Side chain choices in a minibinder for a ribbon-helix-helix protein

The surface this binder covers is mostly helical, a stretch of leucine, valine, isoleucine and phenylalanine side chains with charged and polar residues among and around them. It belongs to a ribbon-helix-helix domain-containing protein from Alphaproteobacteria, and the 82-residue minibinder meets it mainly with its first and third helices.

Target sequence: MKKISVSLSGHQTSITLEPEFIDVLHTLATRAGKSVASVINEIDTSRAHDTNLSSAIRVWILHQILSQQA

Starting binder: NPPTEGERKLLLTQIELMLKIIDNVSKRRGSKKLEKLRGAVRKLKEAFVSGKISFDNADAAAFKHFIRLLKIIYEEAAEEAQ

Predicted complex (target, then binder):
Amino acid sequence: MKKISVSLSGHQTSITLEPEFIDVLHTLATRAGKSVASVINEIDTSRAHDTNLSSAIRVWILHQILSQQA
Amino acid sequence: NPPTEGERKLLLTQIELMLKIIDNVSKRRGSKKLEKLRGAVRKLKEAFVSGKISFDNADAAAFKHFIRLLKIIYEEAAEEAQ
């Protein structure tokens, strides 16, 4: 388990991640032409206020993987 | 420690997306690891929908299955690319 800290619009957020999670997130962000921080910020600002960020990131990753399989 | 409606819906979405991805990968190739994972995720979905597992325990299990799925997709893909 690895913990990463991300600064989001002046707000520090910590996420505990497996190395595979971090690697996949970096890969998918690079394909989108974005930093990991930019991707996480977009997810954070677009998610419903009553959801947690870690779950929203997991769902984002799964959507990216599924779209590649289509 | 009750979940919000949004948290509950998002967890169910995560679970269903994992099942879709497993099914798509299985169509291209058979995998004992994917068959085991599909069974575990189906059982988690049933327990979560029926209310037989708490949200916190379901979220922890879903995260474990999510990590397992990533390992299968990216480690097996890397091996095939060699």

Each mutant is compared with the template, the best design up to that point. All structures and changes in binding are predictions, not measurements.

Q14W, in the first helix, is computed to be unfavorable. Gln14 rests against the target's Arg58 and Leu62, and tryptophan adds Phe21 and Val59. However, the binder's Leu10, Met18 and Asn24 each lose an interaction, which suggests that the ring fits at its neighbors' expense.

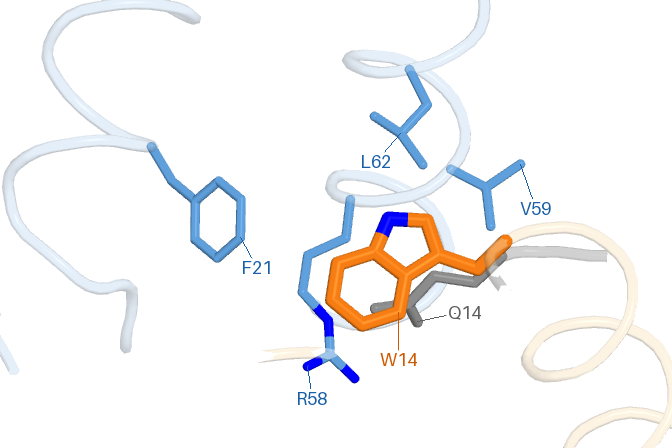
Q14W, with the old side chain in gray, the new one in orange, and target Phe21, Arg58, Val59 and Leu62 in blue. Throughout, dashed lines are the polar contacts of just the one model drawn; some don't hold up in repeat predictions, and the text doesn't count them.

D59L, in the third helix, leaves predicted binding about the same. The salt bridge to target Arg58 disappears, and leucine finds no lasting partner. New hydrogen bonds from binder Glu7 to target Asn52 and Ser55 may compensate.

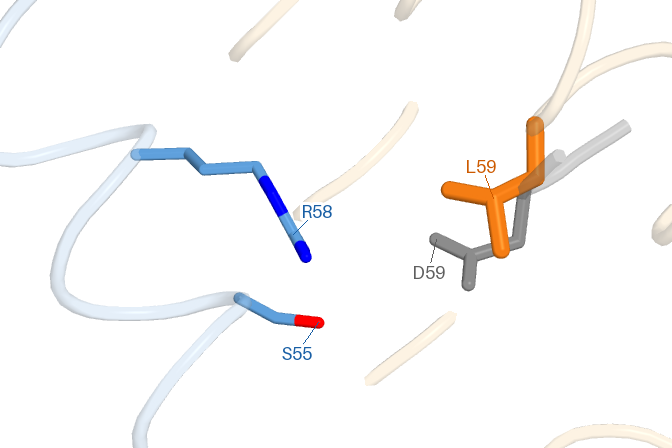
D59L with target Ser55 and Arg58.

L70Y is strongly disfavored by the calculation. From the third helix, Leu70 nestles against target Phe21 and Val24, while tyrosine leaves both for Ile65. The longer, polar-tipped ring probably cannot fit the hydrophobic spot that leucine fills.

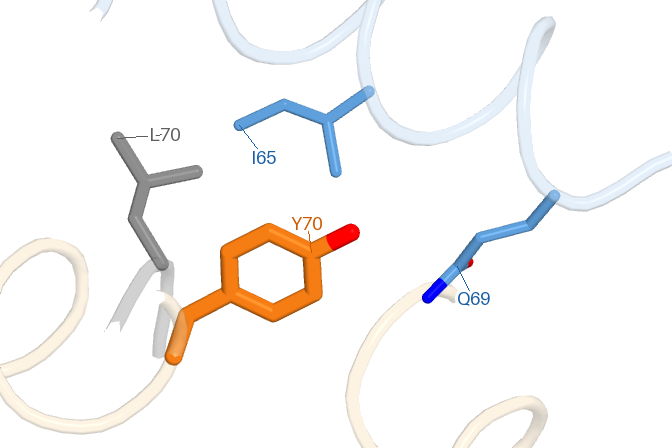
L70Y with target Ile65 and Gln69, the old binder laid onto the new pose.

For L17K, the computed effect is very unfavorable. Leu17, in the first helix, lies against target Leu62 and His63, and with lysine there the binder cannot be placed reliably. Burying a charge is a plausible cost, although there are no dependable new contacts to examine.

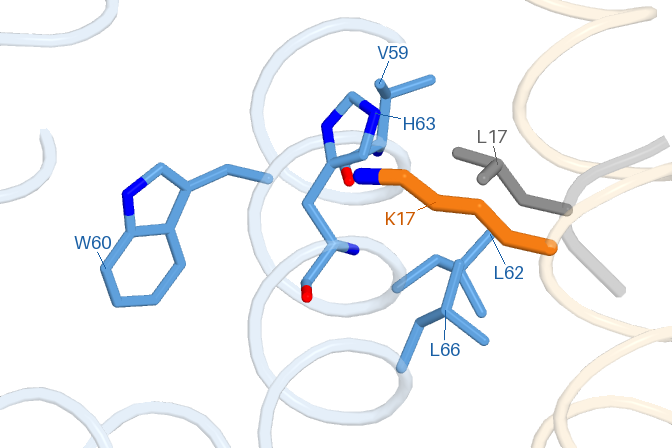
L17K laid onto the earlier design's pose, with target Val59, Trp60, Leu62, His63 and Leu66.

N24T is computed to be neutral. Asn24, late in the first helix, touches target Gln69 and hydrogen bonds to it. Threonine keeps the contact without the bond, so this bond seems to be worth little.

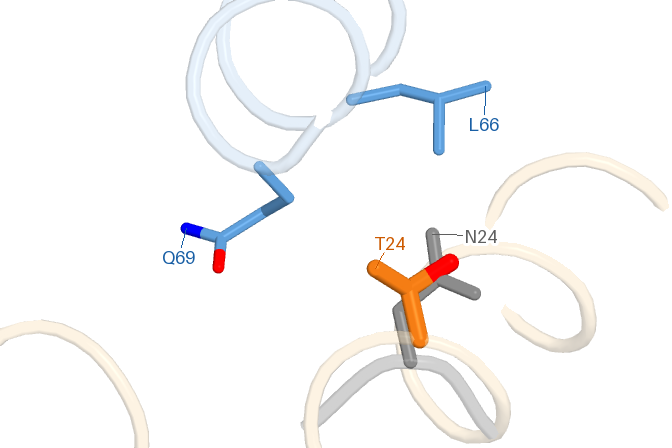
N24T with target Leu66 and Gln69.

T4Q makes little difference to the calculation. Thr4, in the binder's opening loop, sits against target Asp50 and hydrogen bonds to its backbone, whereas glutamine only grazes it. Binder Glu7 gains bonds to the target backbone at Asp50 and Asn52, perhaps offsetting the loss.

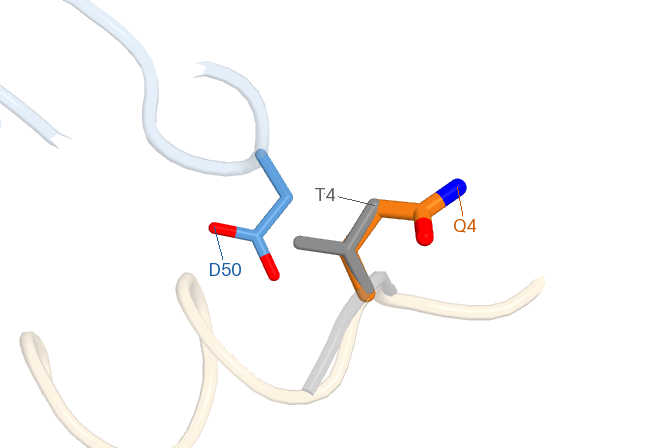
T4Q with target Asp50.

With I67Y, predicted binding is essentially unchanged. Tyrosine meets target Glu18 and Phe21 just as isoleucine does, so this third-helix site appears to have room for a ring without rewarding it.

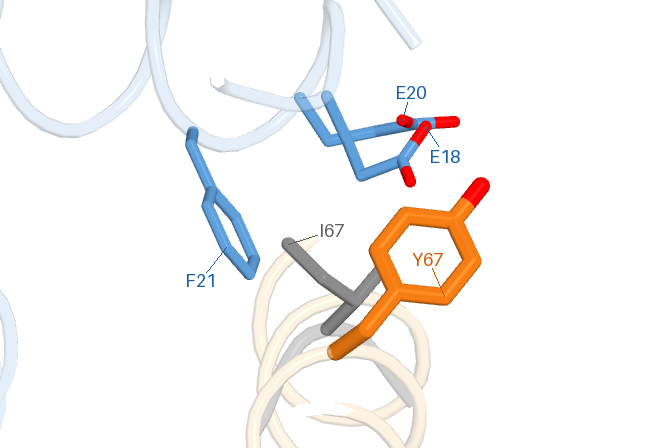
I67Y with target Glu18, Glu20 and Phe21.

F66Q is computed to be favorable. Phe66, in the third helix, contacts target Phe21, Arg58, Ile61 and Leu62. Glutamine stays against Phe21 and Leu62 and adds a hydrogen bond to the backbone of Arg58, while binder Glu7 gains one to target Asn52. A slimmer side chain that can both pack and satisfy a backbone group may suit this spot better than a ring. The mutant becomes the template.

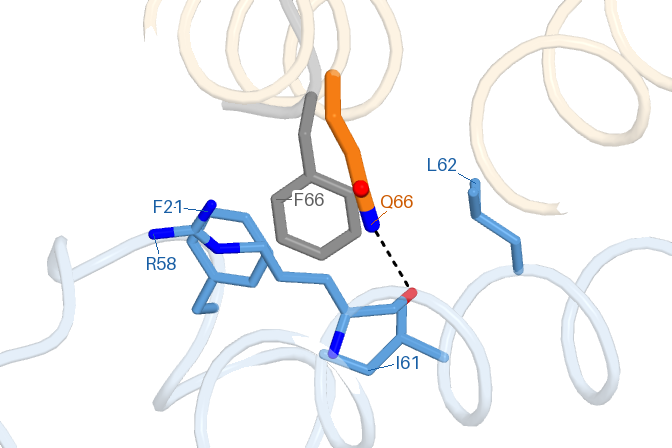
F66Q with target Phe21, Arg58, Ile61 and Leu62.

Y74A comes out level with the new template in the calculation. Tyr74, late in the third helix, leans on target Val24, and alanine loses that contact. Binder Ile73 picks up target Ile65, which may help make the ring dispensable.

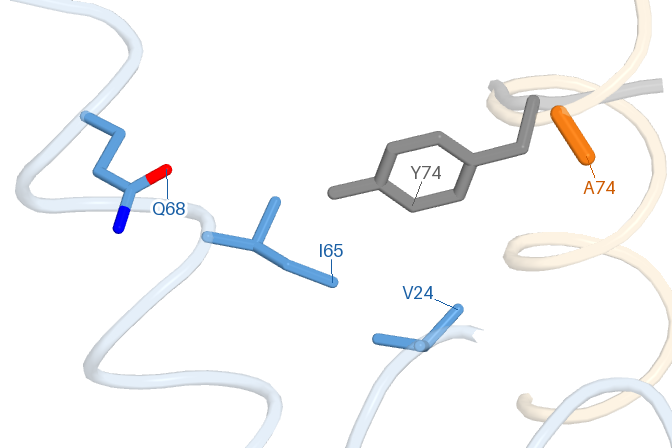
Y74A with target Val24, Ile65 and Gln68.

The calculation heavily disfavors L17S. Replacing the leucine that covers target Leu62 and His63 again leaves no trustworthy model of the complex. Since small, neutral serine fares as poorly as long, charged lysine, the likely common cause is lost hydrophobic packing.

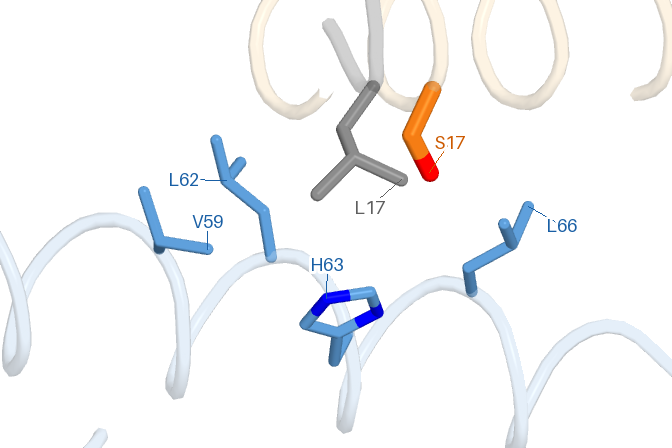
L17S laid onto the earlier design's pose, with target Val59, Leu62, His63 and Leu66.

K20N is disfavored by the calculation. Both side chains reach target Leu66 from the first helix, but lysine's long hydrocarbon stem may cover it better than a short amide can. Elsewhere, binder Glu7 loses its hydrogen bond to target Asn52 while other bonds form, so the explanation is tentative.

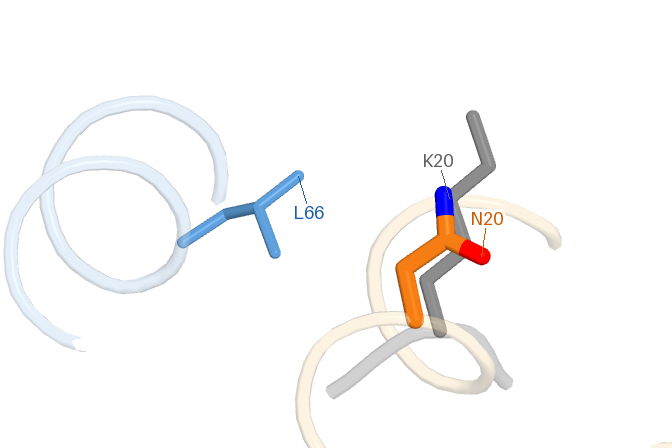
K20N with target Leu66.

G30P has no appreciable computed effect. Neither glycine nor proline keeps up any contact with the target, and this binder loop apparently accepts the stiffer residue.

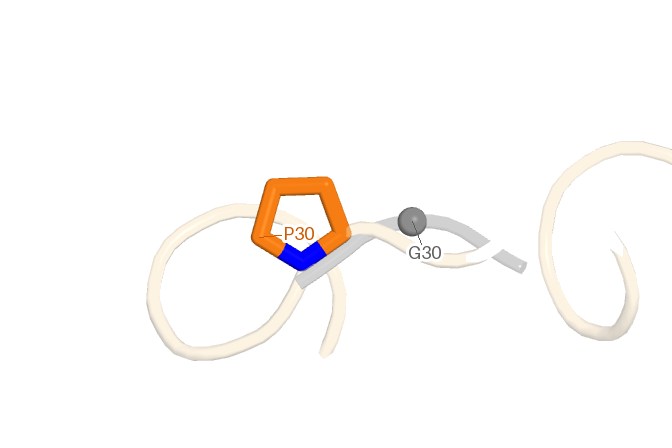
A close-up of G30P, with no target residue near enough to draw.

N24L is neither favored nor disfavored by the calculation. Asparagine's contact with target Gln69 gives way to a faint brush with Leu66, another sign that binder position 24 contributes little.

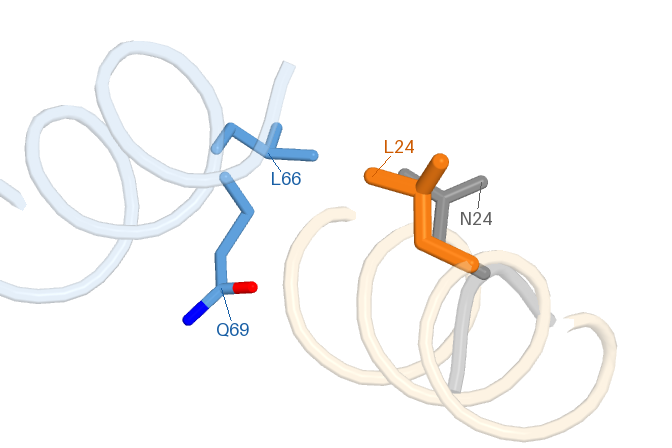
N24L with target Leu66 and Gln69.

F63N is strongly favored by the calculation. Phe63, in the third helix, lies against target Glu18, Phe21 and Arg58, and asparagine retains only the latter two. Binder Lys71 also eases away from target Glu20. A small polar group may be more comfortable than a ring beside the charged Glu18 and Arg58, though the contacts alone do not explain so large a gain. The template now carries both F66Q and F63N.

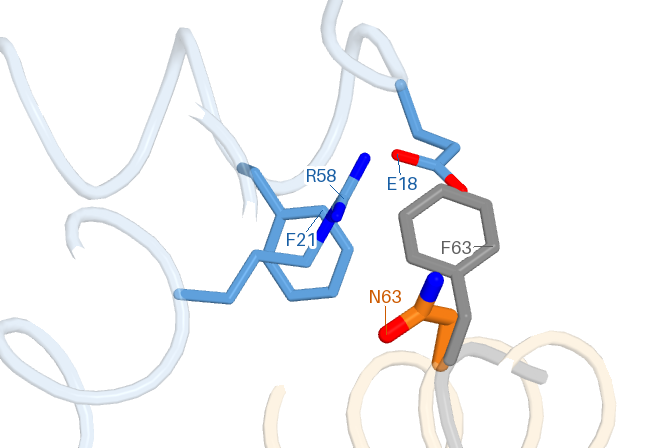
F63N with target Glu18, Phe21 and Arg58.

N63Y is computed to be highly unfavorable. Tyrosine keeps target Phe21 and Arg58, reaches Met1 and Glu18, and hydrogen bonds to the Glu18 backbone, while binder Lys71 returns to target Glu20. Despite their wider reach, both aromatic residues rank far below asparagine here, which points to bulk as the problem.

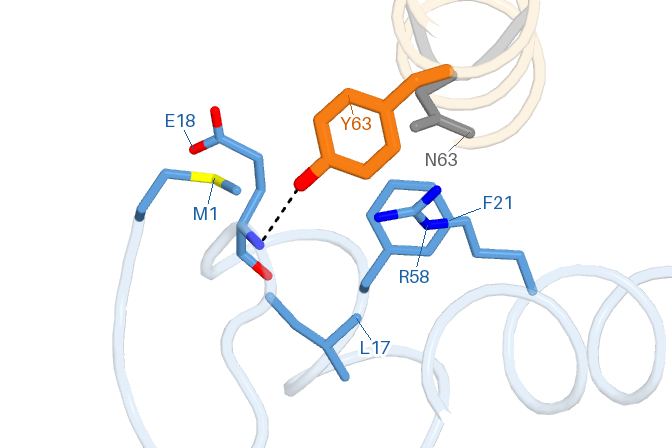
N63Y with target Met1, Leu17, Glu18, Phe21 and Arg58.

Predicted binding hardly moves with K71Y. Lys71, in the third helix, only skims target Glu20, whereas tyrosine rests against it and forms a hydrogen bond. That bond may do little more than replace one the glutamate would make with water.

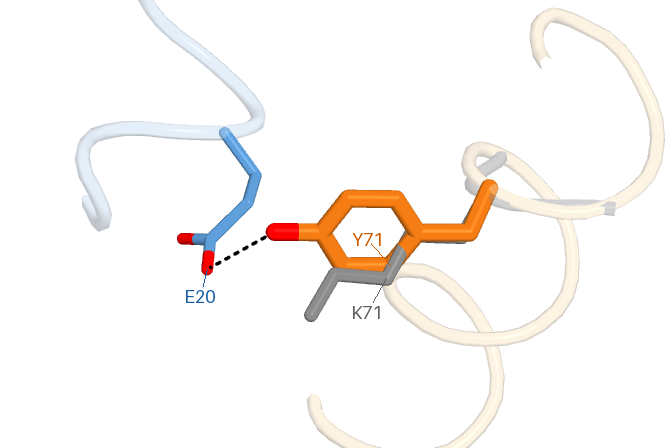
K71Y with target Glu20.

The calculation finds Q14I unfavorable. In this template Gln14 touches target Val59 and Leu62, and isoleucine adds Arg58. Binder Asn63 trades its packing against Arg58 for hydrogen bonds to it and to target Glu18, and binder Asp59 forms a salt bridge with the same arginine. As with tryptophan, a more hydrophobic residue here seems to unsettle the surrounding fit.

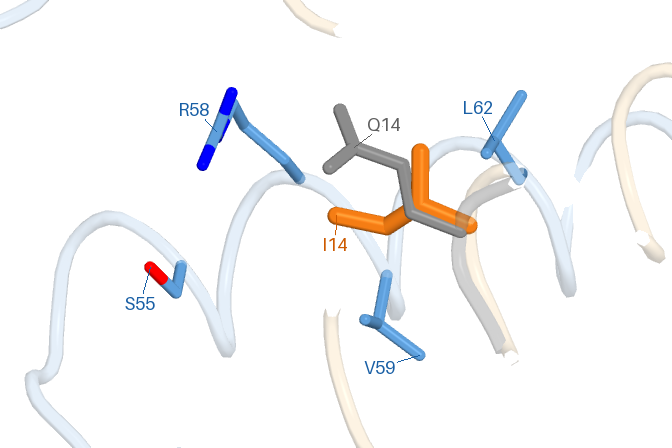
Q14I with target Ser55, Arg58, Val59 and Leu62.

I21S is computed to be about neutral. Ile21, in the first helix, spans target Leu62, Ile65 and Leu66. Serine keeps only Leu66 but hydrogen bonds to target Gln69, and binder Leu17 also reaches Leu66. Together these may repay the lost packing.

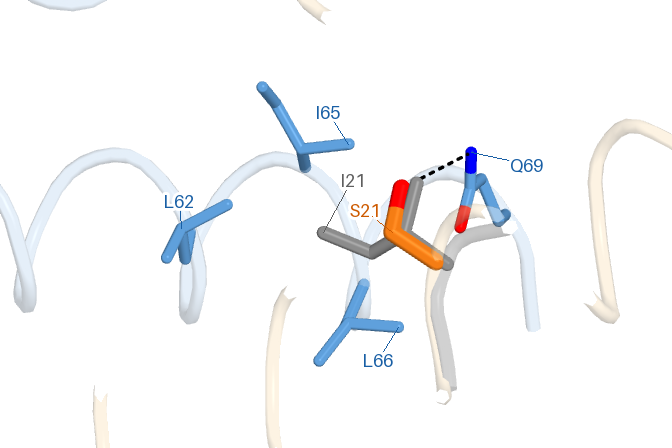
I21S with target Leu62, Ile65, Leu66 and Gln69.

N24Q brings no real change in predicted binding. Glutamine still touches target Gln69, but the hydrogen bond to it now comes from binder Arg28. Like threonine and leucine, it is tolerated here and is not carried forward.

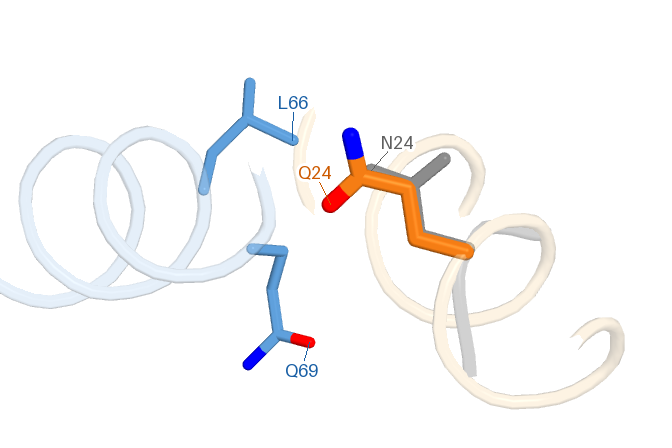
N24Q with target Leu66 and Gln69.

The best design of the series is the starting binder with F63N and F66Q. It is strongly favored over the start by the calculation, and its interface is predicted with confidence.

Final binder: NPPTEGERKLLLTQIELMLKIIDNVSKRRGSKKLEKLRGAVRKLKEAFVSGKISFDNADAAANKHQIRLLKIIYEEAAEEAQ

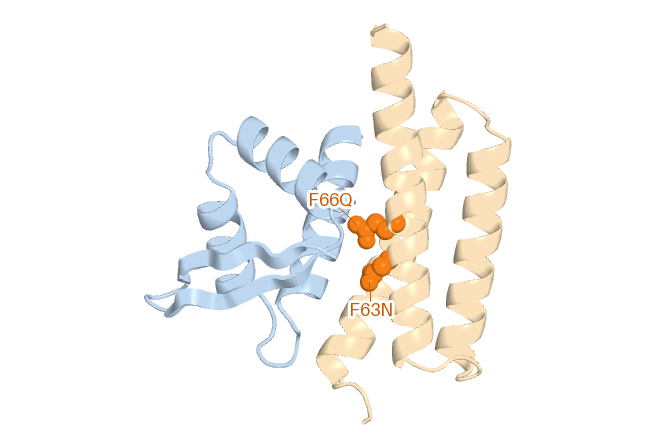
The whole final complex, with the target in pale blue, the binder in pale orange, and the side chains from F63N and F66Q as orange spheres.

Against this target, the predictions favor a binder with two leucine anchors: Leu17 on the target's Leu62 and His63, and Leu70 on its Phe21 and Val24. Beside the target's Phe21 and Arg58 they favor amides over rings, with a small asparagine at binder position 63 and, at 66, a glutamine that reaches the target backbone. In the first helix they prefer glutamine at 14 and the long lysine side chain at 20. Binder positions 4, 21, 24, 30, 59, 67, 71 and 74 accept the single mutations tried with little effect.

The choices to avoid, by these predictions, are a polar or charged residue at binder position 17, tyrosine at 70, an aromatic ring at 63, phenylalanine at 66, a bulky or branched hydrophobic residue at 14, and a short amide at 20, even where the replacement touches more of the target.